# A nanobody against ribonuclease VapC

The target is ribonuclease VapC from an unclassified Microbacterium.

Target sequence: MILVDSSMWIDYFRAAPSPRRSRMEALIIGGGEVVLTEPVVMELLSGVRGSKELALVESVAERVPVVAIDPSQDFRAAAELARASRSNGHPIRSMVDCLIAAVAIRNGIPLLHDDRDYGYLAEVSPLRFA

Starting nanobody, numbered sequentially along its chain: QVQLVESGGGLVQAGGSLRLSCAASGIDFDQYSMAWYRQDPGKQRALVARIFQSGDTKYDDSVKGRFTISRDNAKNTVHLQMNSLKPEDTAVYYCNAKSFMTLEEYWGQGTQVTVSS

Structure prediction before any mutation:
């Protein structure tokens, strides 16, 4: 299973053909098991540019498995990740990134991303990348 | 109504060739990755070949060099050219369409391929 962050999904929906888009297509279509989580769905829905893109995101959210947030664990874990990274010299710009990382770590799932901040989170945690 | 209709199956001697065709209707064909799967008795369907919207292809190792997948977007068809057929290629072959944008997925009803010794 691979957790795919919001920016990778957005690039997939909007990009012209490219090697990066072809990798995503192969992963999604070729039987790799991609998953969402609620904070990724929230970011996707909030970022749509119109009714066509909204319908696209809703269709994907309906068909891709969602690994649920655990409210008893994931918010606290996200806060701990943010503090650890700041103490390691790299303040994280988005708490949502910390929350996505917390979900990935708790479930032992590699993250597919295009955001330098996840690299910093991996320096202070068992976060893995696809 | 989405329909995938396979044709071209049948009985052939080992070493022979068949060309499977799948006609798609009710979908925007250019938005779909197309594939052929096979099913052996008592087993799950297994990918044989896939052609992505980009034109890139993927093959199961057992068929590389013998089978060729192609698509004709003007006719909304996908084809599987099956050369150098072996008795172990005997199976029901299914056409598959999966939207790379919405992830909608559709299946044909299958066509039997039988390769005799």

All structures and effects described here are computed predictions, plausible but untested by experiment.

## The CDR3 loop

Problem, round 1: Would the nanobody mutation Met101Phe be predicted to mature affinity?

Solution: No, it erodes predicted affinity. Met101, in CDR3, rests against the target's helical residues Phe13 and Leu56. Phenylalanine is also hydrophobic, but the variant cannot be placed reliably on the target. A rigid ring may fit poorly where a flexible chain can adapt. The starting design remains the running best.

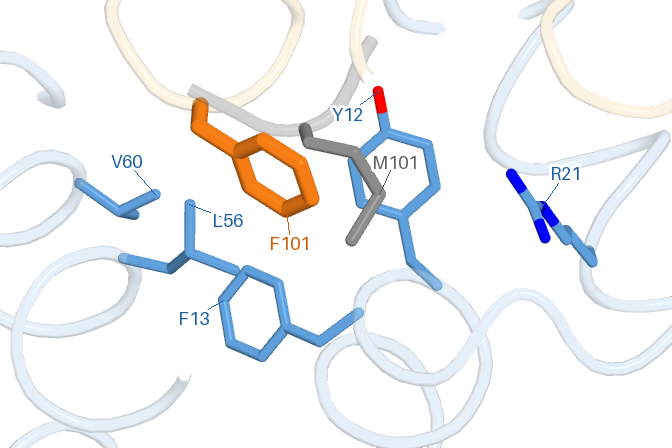
Met101Phe near the target's Tyr12, Phe13 and Leu56, with the old side chain gray, the new one orange and target residues blue. In every panel, a dashed line is a polar contact in that particular model; some don't hold up in repeat predictions, and the text doesn't count them.

Problem, round 2: How would you describe the combined impact of Phe100Ile, Leu103Val and Glu104Trp on modelled binding?

Solution: Negative, most likely. Phe100 lies against the target's Arg21, Glu25 and Ile29, with a backbone hydrogen bond to Tyr12. Leu103 meets the target's Ile28 and Arg63, and Glu104 forms a salt bridge with that arginine. The variant has no dependable pose, and the blame cannot be divided among its mutations. None is kept.

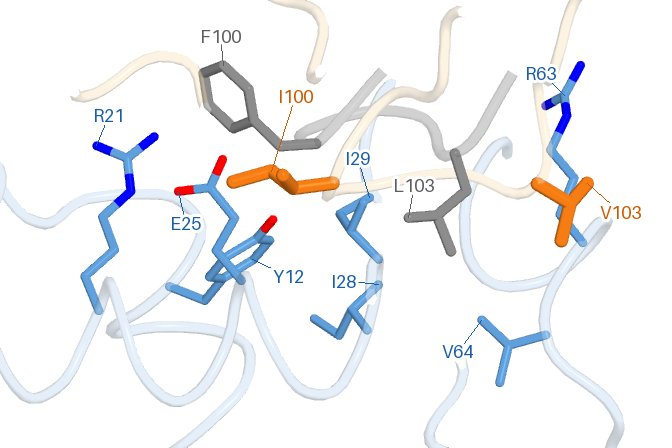
Phe100Ile and Leu103Val laid onto the earlier pose, near the target's Tyr12, Glu25, Ile28 and Arg63.

Problem, round 3: Does Thr102Ala raise, lower or preserve predicted binding?

Solution: It lowers it, in the model. Thr102 sits against the target's helical Ser59 and shares a backbone hydrogen bond with it. Alanine keeps the backbone but loses the hydroxyl and a methyl, and the binding position becomes uncertain. The side chain may help seat the loop, and threonine stays.

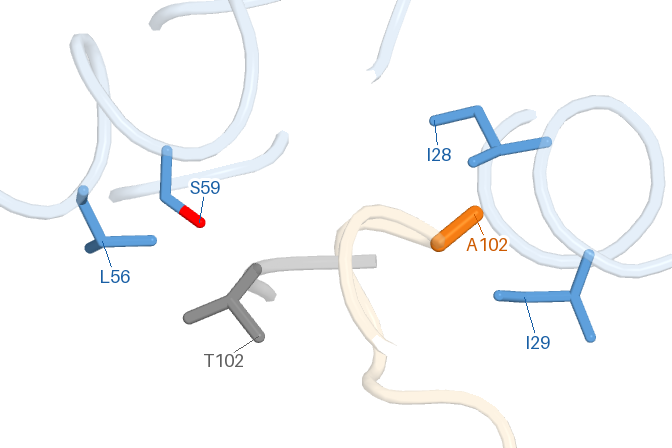
Thr102Ala laid onto the earlier pose, near the target's Leu56 and Ser59.

## CDR2 and the target's Glu25

Problem, round 4: What does Gln53Thr do to computed affinity?

Solution: It raises it, by a large predicted margin. Gln53, in CDR2, offers only a backbone hydrogen bond to the target's helical Glu25. Threonine keeps that bond, nestles against Glu25 and adds hydrogen bonds to both Glu25 and the target's Arg21. A hydroxyl can donate and accept, which probably suits these oppositely charged neighbours. Although the nanobody's Phe100 loses contact with the target's Ile29, this variant becomes the running best.

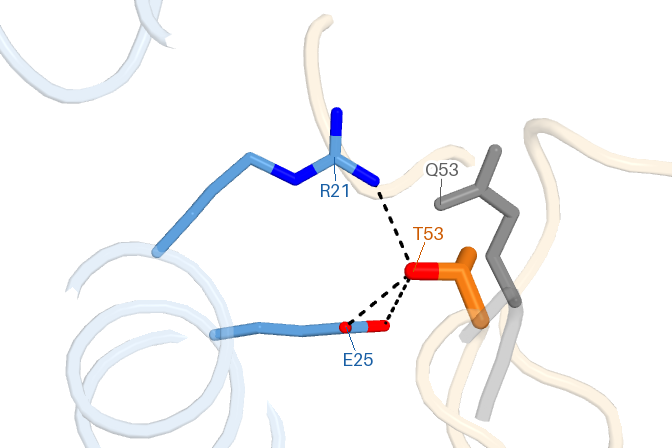
Gln53Thr with the target's Arg21 and Glu25.

## Around the target's Ile28 and Ser59

Problem, round 5: Good or bad for predicted binding: Thr102Asn?

Solution: Bad, the model suggests. Asparagine preserves both the backbone hydrogen bond and the close contact with the target's Ser59, so the contacts do not explain the decline. Its larger amide may be an awkward fit. Threonine is retained.

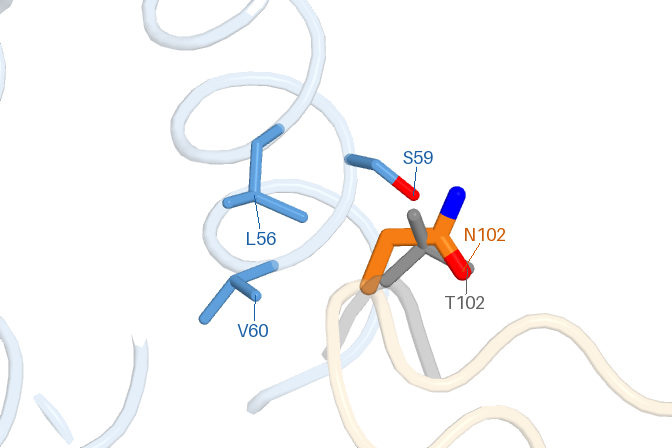
Thr102Asn near the target's Leu56, Ser59 and Val60.

Problem, round 6: Judge the variant with Asp56Ile, Ser99Asn and Leu103Lys: does modelled binding drop?

Solution: Yes, it is predicted to drop steeply. The nanobody's Asp56, in CDR2, and Ser99, in CDR3, only graze the target's Ser22 and Ile29, respectively. Leu103 is more engaged, and lysine there would bring a positive charge beside the target's Ile28 and Arg63. That is a plausible culprit, but it is not isolated, and no reliable pose emerges. All three are discarded.

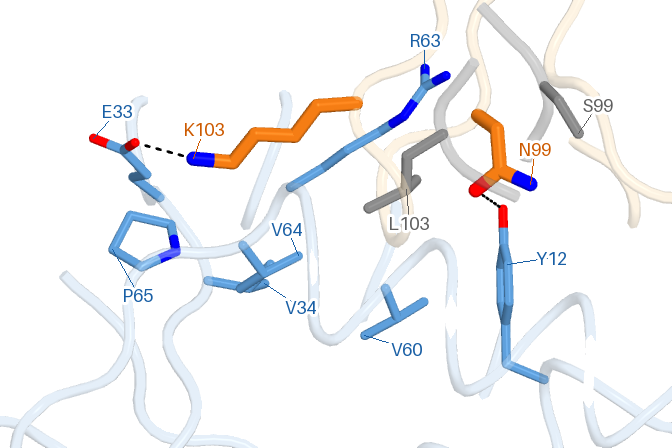
Leu103Lys and Ser99Asn, with the target's Tyr12, Val60, Arg63 and Val64.

Problem, round 7: Would Leu103Ala count as affinity-maturing in the model?

Solution: No, it severely erodes predicted affinity. Leucine spans the target's helical Ile28 and loop residue Arg63, while the alanine variant finds no convincing placement. As this mutation stands alone, it suggests that hydrophobic bulk at 103 anchors CDR3. Leucine stays.

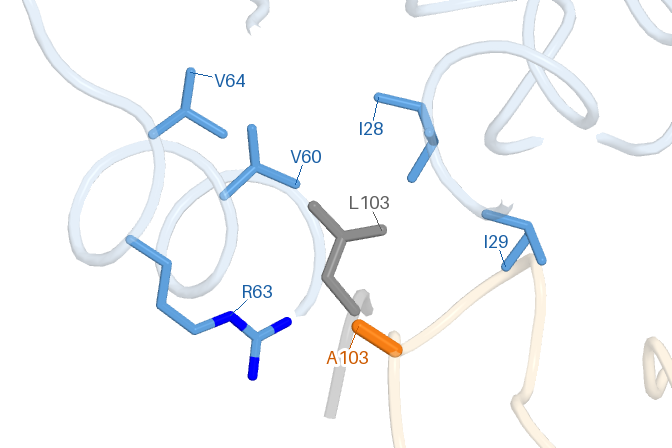
Leu103Ala near the target's Ile28, Val60 and Arg63.

Problem, round 8: How would you describe the predicted impact of Thr102Ala, now alongside Thr53?

Solution: Strongly negative, most likely. The backbone hydrogen bond to the target's Ser59 disappears, and alanine makes no lasting contact of its own. The neighbouring Leu103 also lets go of the target's Ile28. Position 102 therefore seems to support the loop around it, and the running best is unchanged.

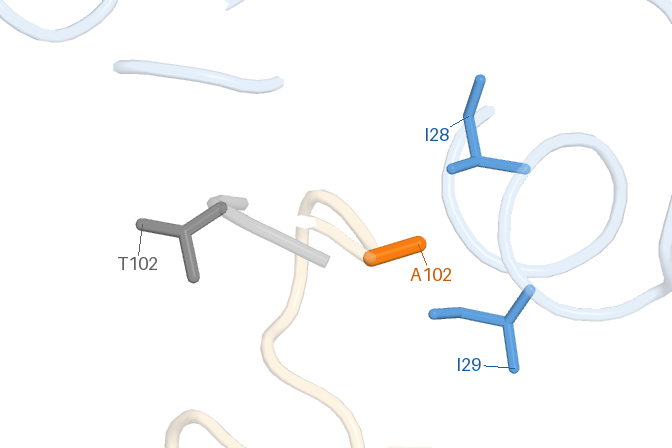
Thr102Ala with the old binder laid onto the new pose, near the target's Ile28 and Ile29.

## CDR3 from Tyr12 to Arg63 of the target

Problem, round 9: Does Phe100Met raise, lower or preserve computed binding?

Solution: It raises it, by prediction. Like phenylalanine, methionine lies against the target's Tyr12, Arg21 and Glu25 and makes the backbone hydrogen bond to Tyr12. Unchanged partners leave the gain unexplained, though a flexible chain may settle among these long side chains more easily than a ring. Met100 joins Thr53 in the running best.

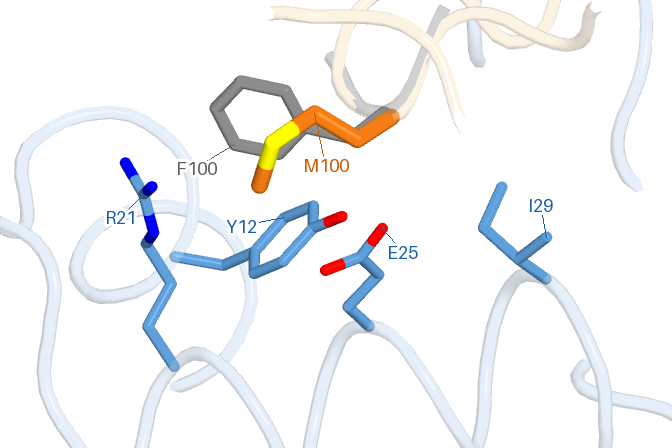
Phe100Met with the target's Tyr12, Arg21 and Glu25.

Problem, round 10: What does Glu104Leu do to predicted affinity?

Solution: It leaves it about unchanged in the model. Leucine still leans on the target's Arg63 but cannot form glutamate's salt bridge. That charge pair may be worth little, as is common where water competes for both partners. With nothing gained, Glu104 stays.

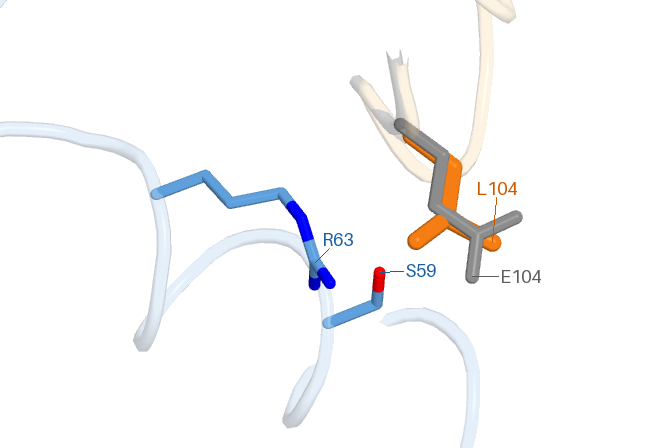
Glu104Leu near the target's Ser59 and Arg63.

Problem, round 11: Good or bad for modelled binding: Ser99Ala, Leu103Tyr and Glu104Leu together?

Solution: Very bad, by prediction. In the running best, Ser99 skims the target's Ile29, Leu103 fits against Ile28, Val60 and Arg63, and Glu104 pairs with Arg63. The variant cannot be positioned with any certainty. Glu104Leu is harmless alone, so suspicion falls on the other mutations or the combination, perhaps on tyrosine crowding leucine's niche. None is adopted.

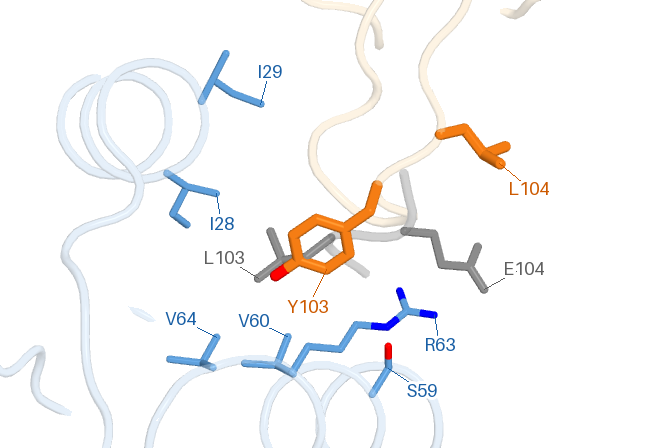
Leu103Tyr and Glu104Leu near the target's Ile28, Val60 and Arg63.

Problem, round 12: Judge the variant with Met100Pro, Leu103Lys and Glu104Lys: does computed binding drop?

Solution: Yes, the predicted drop is large, and no trustworthy pose remains. Proline constrains the backbone just where Met100 hydrogen bonds to the target's Tyr12. The lysines replace a hydrophobic contact and a salt bridge with positive charges near the target's Arg63. Any of these could hurt, and the set is dropped.

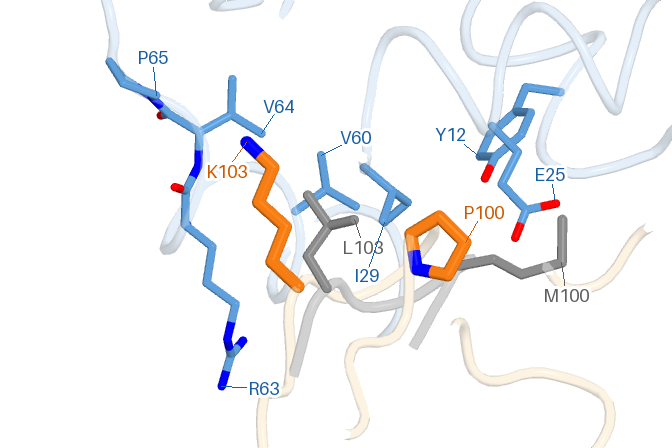
Met100Pro and Leu103Lys laid onto the earlier pose, near the target's Tyr12, Glu25, Val60 and Arg63.

## CDR2 and CDR3 together

Problem, round 13: Would Ser54Leu, Asp56Ala and Thr102Gln together be expected to mature affinity?

Solution: No, they sharply erode predicted affinity. The nanobody's Ser54 and Asp56 brush the target's Ser22, with Ser54 also near Glu25. Thr102 rests against the target's Leu56 and Ser59. The variant's placement is unresolved. Glutamine may be too large at 102, echoing asparagine, but the CDR2 mutations could also contribute. The running best stands.

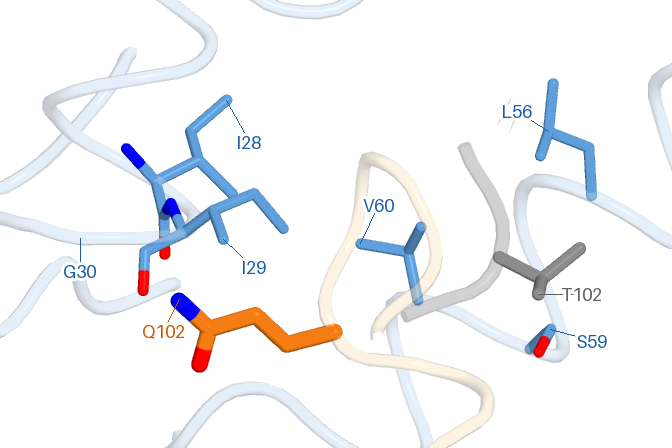
Thr102Gln laid onto the earlier pose, near the target's Leu56, Ser59 and Val60.

Problem, round 14: How would you describe the modelled impact of Arg50Lys, Lys98Arg and Thr102Val?

Solution: Strongly negative, most likely. Arg50 in CDR2 and Lys98 in CDR3 both press on the target's Ile29, and exchanging them preserves charge but alters shape. Valine mimics threonine's outline without its hydroxyl. Conservative as these mutations look, the model finds no credible pose, and no single cause can be named. None carries forward.

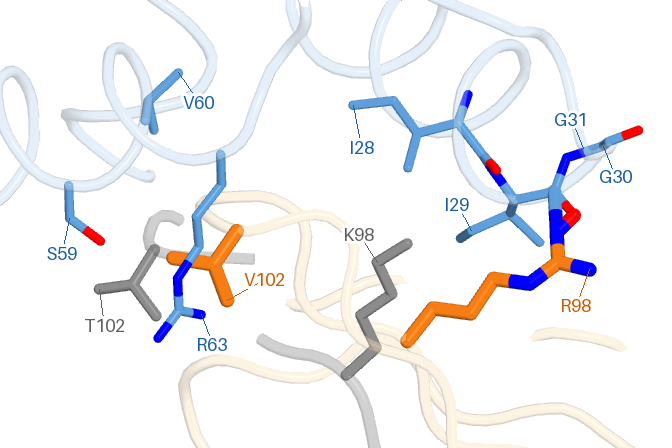
Thr102Val and Lys98Arg near the target's Ile29, Ser59 and Val60.

## CDR1 and the rim of the interface

Problem, round 15: Does Gln31Phe raise, lower or preserve predicted binding?

Solution: It lowers it, in the model. Gln31, in CDR1, has no consistent contact with the target, and phenylalanine only just reaches the target's Arg21. The contacts give no clear cause, though the ring may be left largely exposed to water. Glutamine stays.

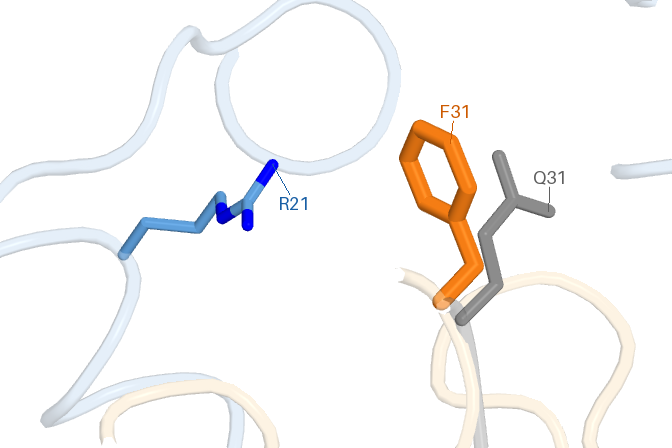
Gln31Phe near the target's Arg21.

Problem, round 16: What does Ser33Ala do to computed affinity?

Solution: It leaves predicted affinity essentially unchanged. Either side chain makes only glancing contact with the target's Glu25 and Ile29, so the hydroxyl appears dispensable. The nanobody's Lys58 loses a hydrogen bond to the backbone of the target's Gly30, with no evident net cost. The mutation is not adopted in this round.

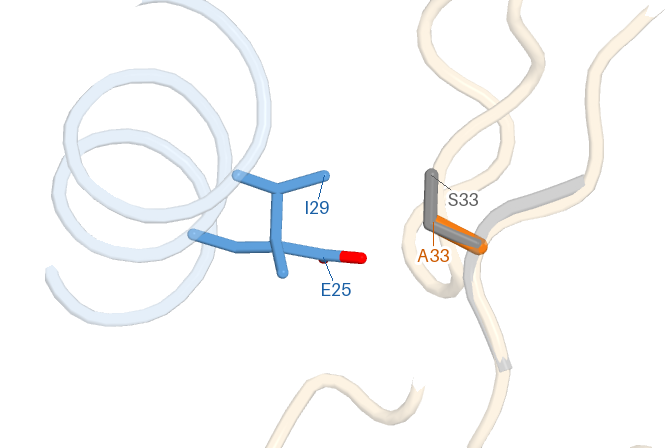
Ser33Ala near the target's Glu25 and Ile29.

Problem, round 17: Good or bad for predicted binding: Ser33Ala, Ser99His and Thr102Ser together?

Solution: Good, the model suggests. Ala33 and His99 remain as marginal to the interface as the serines they replace. Ser102 keeps the backbone hydrogen bond to the target's Ser59 but gives up threonine's snug contact with Leu56 and Ser59. Meanwhile the nanobody's Met101 gains contact with the target's Tyr12, and Glu104 loses its salt bridge. CDR3 may be settling differently. Ser33Ala is neutral alone and the others are not isolated, so the credit goes to the set, which enters the running best.

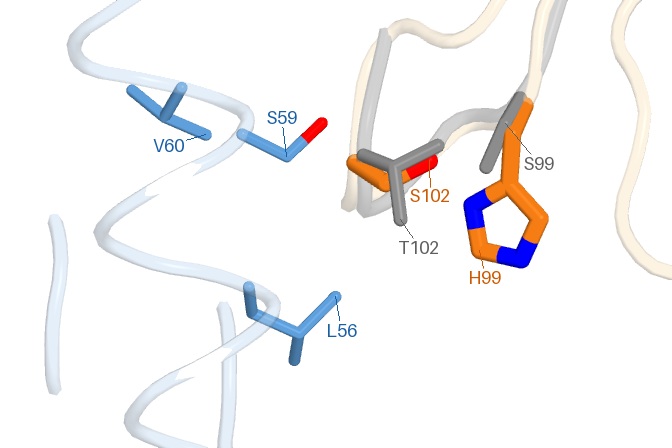
Thr102Ser and Ser99His, with the target's Leu56, Ser59 and Val60.

Problem, round 18: Judge the Ser54His variant: does modelled binding drop?

Solution: No, it is predicted to hold steady. Ser54 only brushes the target's Ser22 and Glu25, whereas histidine rests on Ser22 and hydrogen bonds to Glu25. The added contacts bring no clear benefit, perhaps because shedding water from these polar groups costs as much as it returns. Ser54 stays.

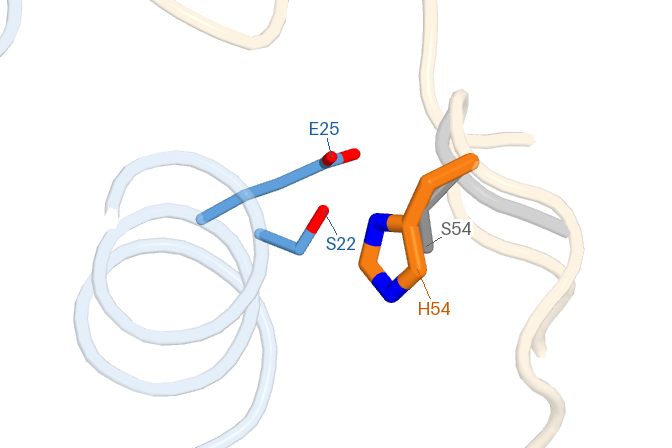
Ser54His with the target's Ser22 and Glu25.

## The whole interface

The overall best design comes from round 17 and carries Ser33Ala, Gln53Thr, Ser99His, Phe100Met and Thr102Ser. It is predicted to bind far better than the starting nanobody, with a confidently modelled interface.

Its sequence: QVQLVESGGGLVQAGGSLRLSCAASGIDFDQYAMAWYRQDPGKQRALVARIFTSGDTKYDDSVKGRFTISRDNAKNTVHLQMNSLKPEDTAVYYCNAKHMMSLEEYWGQGTQVTVSS

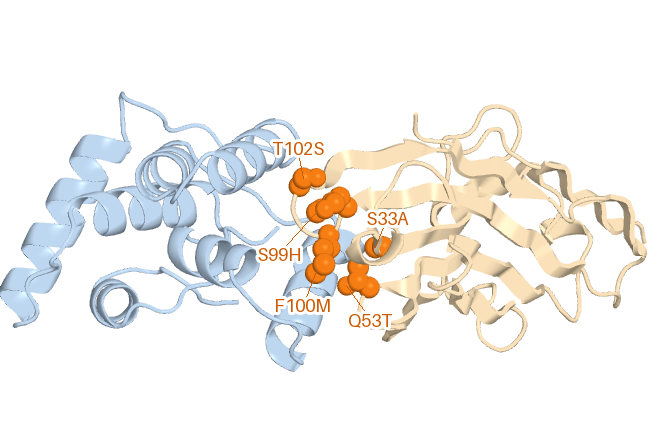
The final complex, with the target pale blue, the nanobody pale orange and the side chains that differ from the start as orange spheres.

The predictions favor a binder that covers this mostly helical surface with CDR2 and CDR3. The nanobody's Arg50, Phe52 and Lys98 gather around the target's Ile29, while Lys58 bonds to the backbone of the target's Gly30. At binder position 53, a short hydroxyl-bearing threonine that hydrogen bonds to the target's Glu25 gives the largest predicted gain.

In CDR3, the model prefers flexible methionines over phenylalanines at 100 and 101, around the target's Tyr12, Phe13, Arg21 and Leu56. Position 102 does best with a small hydroxyl side chain, serine or threonine, and a backbone hydrogen bond to the target's Ser59. Position 103 favors leucine against the target's Ile28 and Arg63.

The predictions argue against alanine at 102 or 103, asparagine at 102, and phenylalanine at 31. Lysine or tyrosine at 103 and proline at 100 are suspect, though seen only in combinations. The salt bridge from 104 appears optional, and extra contacts from 54 bring no predicted reward.